# Nanobody recognition of a YCII-related domain

The target is a bacterial YCII-related domain-containing protein.

Target sequence: MYLVNIILKPQAAQAENAAEMFDRHRAWFADYFQKDRFLMLAPYLDQEHAGVIIARAKNRAELDNILAEDVYYPDLADYEVREFKAAMAADARPFQGQ

Starting nanobody, numbered sequentially rather than by an antibody scheme: DVQLVESGGGLVQAGGSLRLSCAASGFTFEDSLMYWGRQAPGKGREWVSDITSIGGRTYYASSVKGRFTISRDNAKNTLYLQMNNLKPEDTALYYCVKRYALNNGLETVWGQGTQVTVSS

The predicted pose of the binder on its target:
């Protein structure tokens, strides 16, 4: 599994079409969430235009292809990726929105 | 290897309609965001429309919105562009496009294109 930390660069947030790009970004996430490839999207509360994704992929190359469909990829956001193994996990759906 | 083969172009009078098709192979089509692009004579390549992998959202350039409709059939690995109320400025070579990550960058694959010519 992968943690993906996404931080938009200022030029993306300040673009004339910033609202359209953000809509495309949310559509990209929604598609992969519906396909069970993205398990969680969590915007940071202490940083605007930043968030974390918990993602499933066979390997890093498959994850990179998923990230390449994001409107901000590669130069309009910073993507930090860490691979991890879920040692323990709870059902987080009762706490959605908190 | 990614292969994109466009068809359905032709000569049409202004106000007419055409439907373009793109046969895709060499990748998991149903897991891919897909695009239509075009290149008018003497101009650069231009984005026209795109569609999410499951068809949930579609996007259009302002010059074609309301006239063009992108769609896909994931069972047939085929992308479509329905073009209505065609104008002479729509004259271009139309391309099906796939983007993906390669070597820490972004690669874009374009088909060979299908010519659309709109006479006034």

Every structure and outcome here reflects how a predictive model sees the interface, and none comes from a laboratory measurement.

## Contacts across the binding loops

The first variant combines L33->Y in CDR1 with Y59->Q in CDR2, and its predicted affinity is lower than that of the starting design. Originally, binder L33 rests against target E69 and shares a backbone hydrogen bond with it, while binder Y59 lies against target R24 and hydrogen bonds to target D23. The variant cannot be placed reliably on the target. Crowding at position 33 and loss of the aromatic surface at position 59 are both plausible causes, but they cannot be separated.

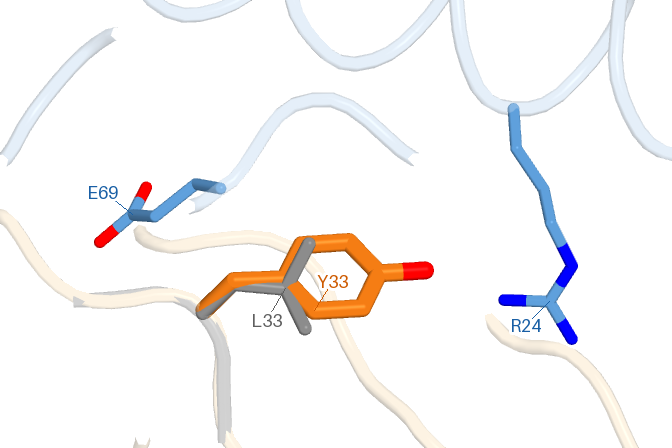
L33->Y is overlaid on the earlier design's pose near target R24 and E69, with the old side chain gray, the new one orange and target residues blue. The close-ups each come from a single predicted structure, whose polar contacts are dashed; the text goes by what most predictions agree on, which may be fewer bonds.

Pairing G55->S in CDR2 with N104->G in CDR3 raises predicted affinity. Neither original residue has a steady contact with the target. The new serine forms hydrogen bonds with target D31, including one through the backbone, and the new glycine grazes target Y73 and P74. Meanwhile, the binder's own D31 loses its salt bridge to target K35, and binder I54 comes away from target D31. A hydroxyl suits a neighboring carboxylate, and glycine may let CDR3 turn more easily, so either edit could be responsible. Both are carried forward.

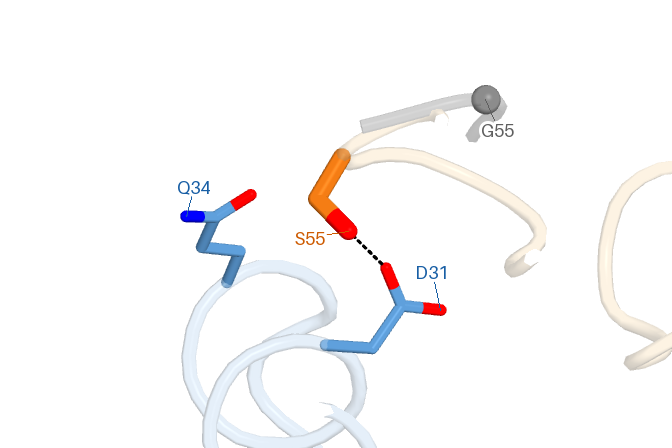
G55->S is shown beside target D31 and Q34, with the old binder overlaid on the new pose.

With S32->Y in CDR1, the nanobody is expected to be a stronger binder than the best design so far. Serine only brushes target E69, whereas the tyrosine reaches target N65 and lies against it. CDR2 adjusts too: binder S53 trades a backbone hydrogen bond with target D31 for hydrogen bonds to target Y32 and E69, and binder I54 settles against target Y32. Binder D31 gives up backbone hydrogen bonds to target Y32 and K35. The gain may come from the added surface or from this wider rearrangement. The edit is kept.

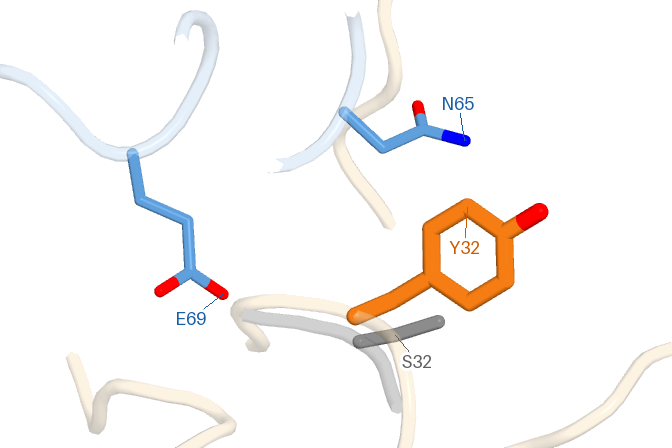
S32->Y is shown with target N65 and E69, with the old binder overlaid on the new pose.

## CDR1 and CDR2 around target D31 and E69

The CDR2 edit R57->N makes predicted affinity much lower. In the best design so far, binder R57 stretches across target A27 and D31 and forms a salt bridge with that aspartate. Asparagine is shorter and neutral, so it probably cannot supply either the reach or the charge pairing. The model finds no dependable arrangement for this complex, and arginine stays.

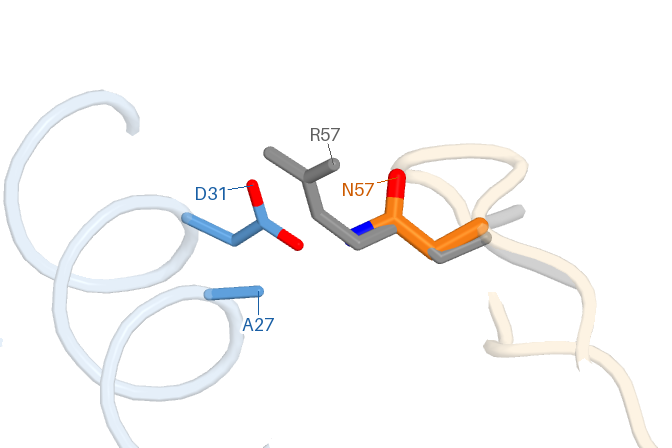
R57->N is overlaid on the earlier design's pose beside target A27 and D31.

A variant carrying L33->I and S55->V is expected to be a weaker binder. Isoleucine preserves the leucine's packing and backbone hydrogen bond with target E69. Binder S55, which by now simply rests against target D31, gives way to a valine that contacts target A30 and D31 and has a backbone hydrogen bond to the latter. Elsewhere some backbone hydrogen bonds return, but binder Y32 leaves target N65, and binder S53 loses its hydrogen bonds to target Y32 and E69. Both new side chains branch close to the backbone, and either might disturb how the loops sit. Neither is kept.

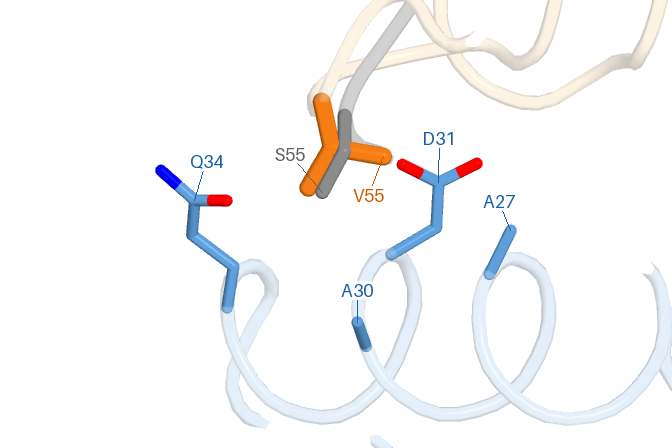
S55->V is shown among target A27, A30, D31 and Q34, with the old binder overlaid on the new pose.

Making Y32->R in CDR1 together with R99->K in CDR3 leaves predicted affinity about the same. In place of the tyrosine's contact with target N65, binder R32 makes a salt bridge to target E69 and a hydrogen bond to target Y32, but it also approaches the like charge of target R37. Binder R99 skims target A68 and Y73, and the lysine skims only A68. Binder D31 gains contacts, including a salt bridge to target R37, as binder S53 and I54 lose some. These gains and losses may cancel, and the best design so far stands.

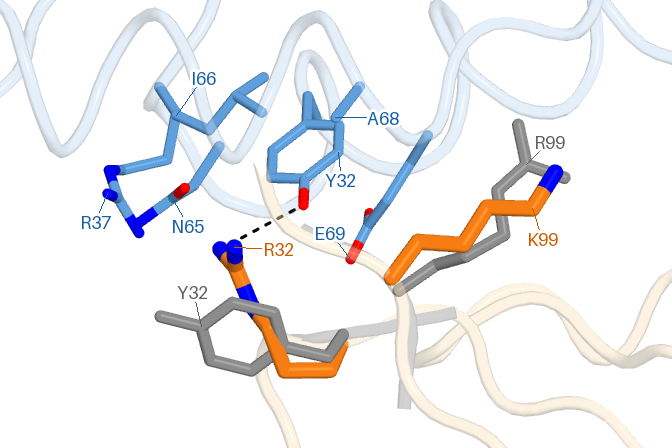
Y32->R and R99->K are shown with target Y32, R37, N65, A68 and E69, with the old binder overlaid on the new pose.

The single edit Y32->T gives essentially unchanged predicted affinity. Threonine lacks the ring's contact with target N65 and only brushes target E69. Binder D31 gains contacts with target Y32 and K35, while binder S53 and I54 lose those that arrived with the tyrosine. The ring therefore seems dispensable, perhaps because the loops have two comparable ways to sit. The contacts do not explain why threonine matches tyrosine when serine falls short. Tyrosine is retained.

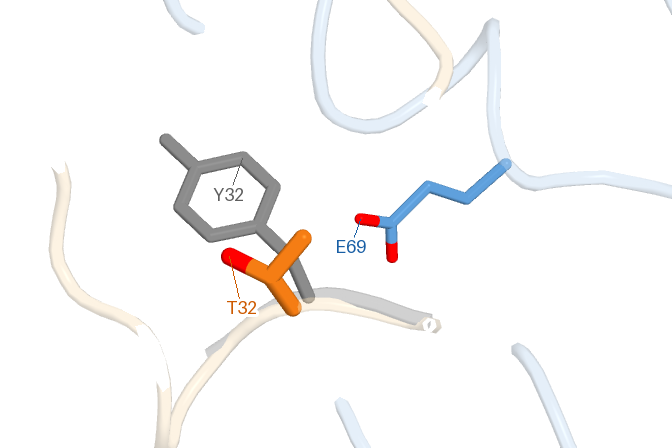
Y32->T is shown near target E69, with the old binder overlaid on the new pose.

## CDR3 and the surface near target Y73

When I54->L in CDR2 accompanies G104->W in CDR3, predicted affinity is far lower. Beforehand, binder I54 sits against target Y32 and K35, and binder G104 lies at the edge of target Y73 and P74. The variant's placement is too uncertain to assign new contacts. Tryptophan may be too bulky here or may restrict a turn that glycine allows, although leucine's different branching could also contribute. Both edits are dropped.

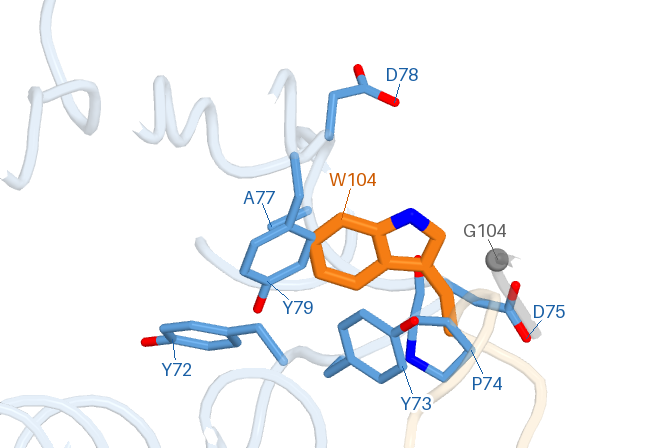
G104->W is overlaid on the earlier design's pose near target Y72, Y73, P74, D75 and their neighbors.

L106->Y yields what is expected to be a weaker binder. Like the leucine, the tyrosine lies against target Y73 and P74. Hydrogen bonds even appear elsewhere, from binder Y32 to target N65 and from the backbone of binder G105 to target Y73, so the contacts do not account for the decline. A compact aliphatic group may simply fit these two rings better than a longer side chain with a polar tip. Leucine stays.

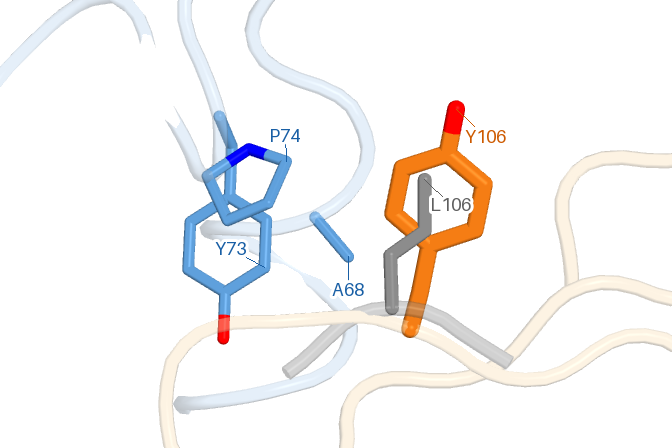
L106->Y is shown with target A68, Y73 and P74.

With T108->D, predicted affinity is much higher. Neither threonine nor aspartate makes a steady contact with the target. The visible change is at binder R99, which now presses against target A68 and hydrogen bonds to its backbone. One possible explanation is that the new negative charge helps organize CDR3 and orient this arginine, though the contacts alone do not establish that. The variant becomes the best design so far.

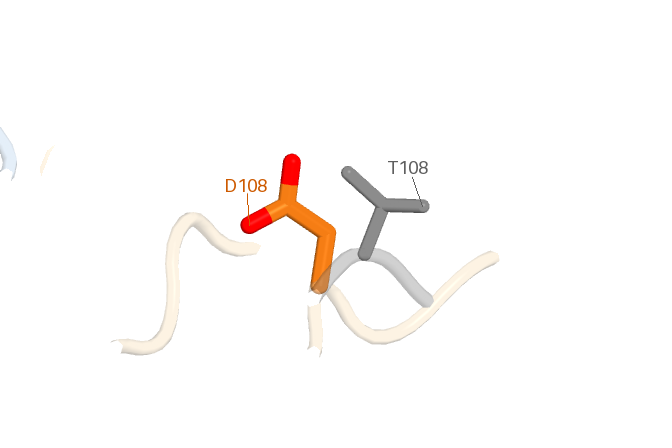
T108->D is shown with no target residue close enough to be drawn.

## CDR2 from position 53 to position 57

The combination of S53->T and I54->Y is expected to bind much more weakly. Threonine keeps the serine's hydrogen bonds to target Y32 and E69 and adds packing against E69. Tyrosine keeps the isoleucine's contacts with target Y32 and K35 and adds a hydrogen bond to target R37. However, binder L33 loses its backbone hydrogen bond to target E69, and binder S55 parts from target D31. The extra bulk of one or both edits may hold neighboring residues away from the target. Neither is carried forward.

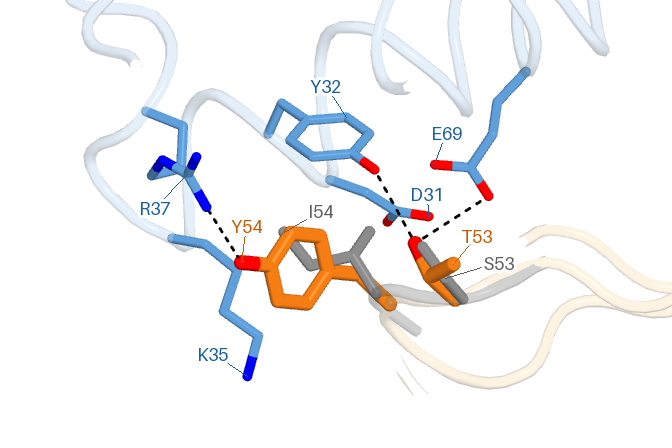
S53->T and I54->Y are shown with target D31, Y32, K35, R37 and E69.

Predicted affinity falls steeply with R57->S. The arginine's salt bridge and packing with target D31 disappear, and serine scarcely reaches target A27. The nanobody also shifts on the target. Binder T52 moves against target A27, binder Y32 leaves target N65, and binder S53 exchanges bonds with target Y32 and E69 for a backbone hydrogen bond to target D31. This suggests that R57, which is retained, helps set the position of the whole interface.

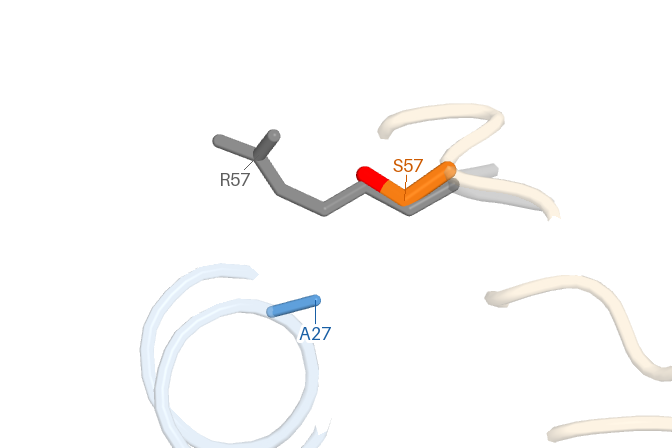
R57->S is shown beside target A27, with the old binder overlaid on the new pose.

For S53->D together with R57->G, the prediction is a far weaker binder. No reliable binding geometry emerges, so any explanation rests on the old contacts. Aspartate would put a negative charge where serine hydrogen bonds to the acidic target E69, and glycine removes the side chain that spans target A27 and D31. Because replacing R57 alone is already costly, the aspartate's share is unknown. Both edits are set aside.

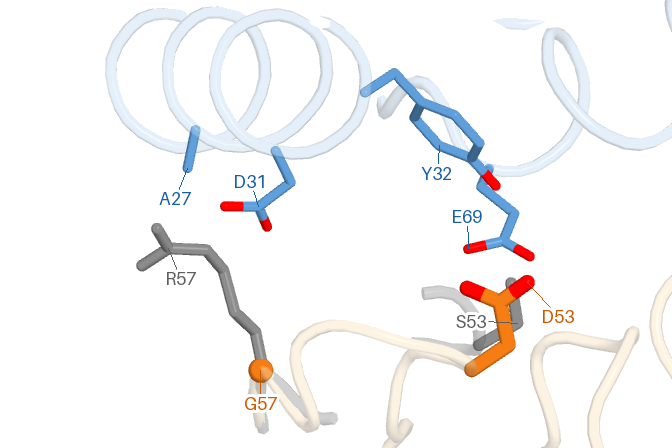
S53->D and R57->G are overlaid on the earlier design's pose with target A27, D31, Y32 and E69.

On its own, S53->G lowers predicted affinity. Glycine preserves the backbone hydrogen bond to target E69 but has no hydroxyl to bond with target Y32 and E69. No other contacts change, which suggests that these side-chain bonds are useful, although a more flexible loop could add to the cost. Serine remains.

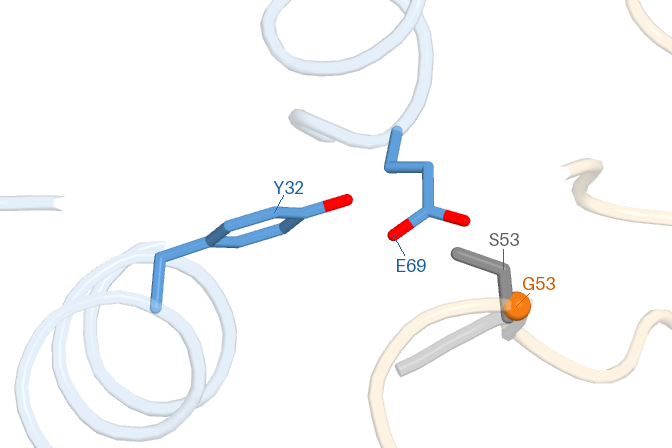
S53->G is shown with target Y32 and E69.

S55->A leaves predicted affinity about where it was. Alanine rests against target D31 just as serine does. In this setting the hydroxyl appears to add little, so two serines in the same short loop seem to do quite different jobs. The best design so far keeps S55.

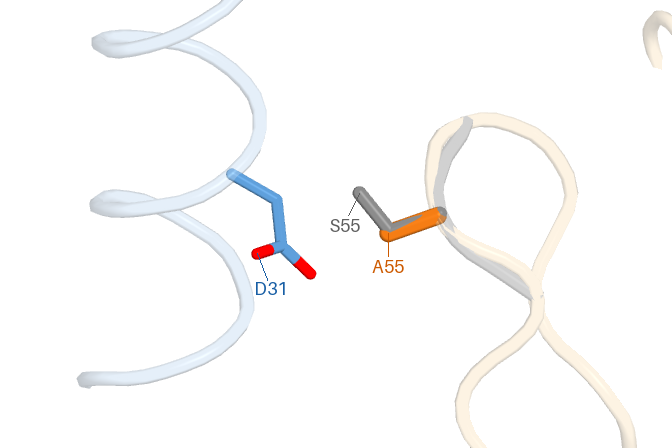
S55->A is shown beside target D31.

The variant with R57->K has much lower predicted affinity. Lysine lies across target A27 and D31 and forms the salt bridge to D31, as arginine does, so the contacts do not explain the size of the loss. Arginine's flat guanidinium group offers more surface and more hydrogen-bonding directions than lysine's amine, and that geometry may matter here. Positive charge alone appears insufficient, and the edit is not kept.

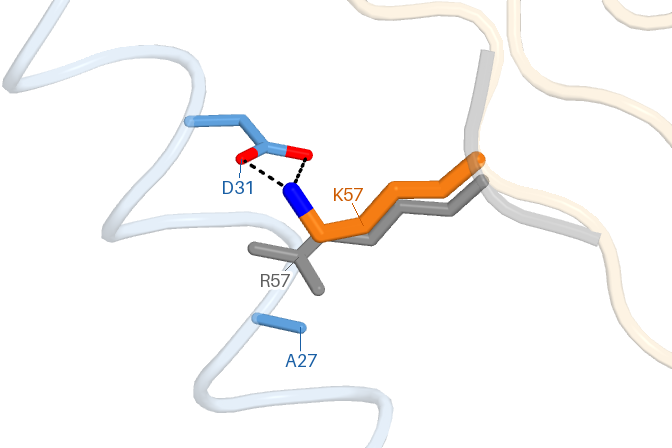
R57->K is shown with target A27 and D31.

## The interface as a whole

The best design overall carries S32->Y, G55->S, N104->G and T108->D. Its predicted affinity is much higher than that of the starting design, and its interface is modelled with confidence.

Final sequence: DVQLVESGGGLVQAGGSLRLSCAASGFTFEDYLMYWGRQAPGKGREWVSDITSISGRTYYASSVKGRFTISRDNAKNTLYLQMNNLKPEDTALYYCVKRYALNGGLEDVWGQGTQVTVSS

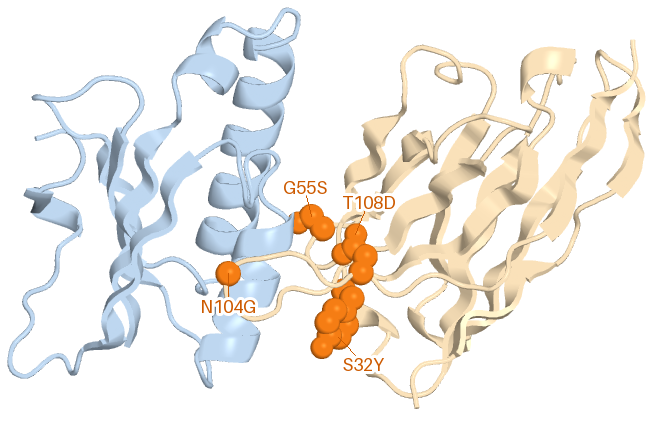
The whole final complex is shown with the target pale blue, the binder pale orange and the side chains that differ from the start as orange spheres.

The predictions favor a binder that meets the target's acidic D31 and E69 with closely fitted side chains. The clearest preference is for arginine at binder position 57, across target A27 and D31, where asparagine, serine and even lysine are far poorer. Serine suits position 53, with its hydroxyl bonding to target Y32 and E69. Aliphatic residues supply much of the packing: binder L33 against target E69, I54 against target Y32 and K35, and L106 against target Y73 and P74.

In CDR3, the predictions strongly favor aspartate at position 108, which has no steady target contact itself but comes with closer contact between binder R99 and target A68. Other contacts in the final model are not tested individually. Binder D50 and K65 form salt bridges with target R24 and E20 respectively, binder Y59 lies against target R24, and binder A101 sits among target D64, N65 and Y73.

There is latitude at binder position 32, where threonine does about as well as tyrosine, and at position 55, where alanine matches serine. The predictions argue against replacing R57, removing the side chain at 53 or putting tyrosine at 106. Added bulk at positions 33, 53, 54, 55 and 104 also calls for caution, although that evidence comes only from paired edits.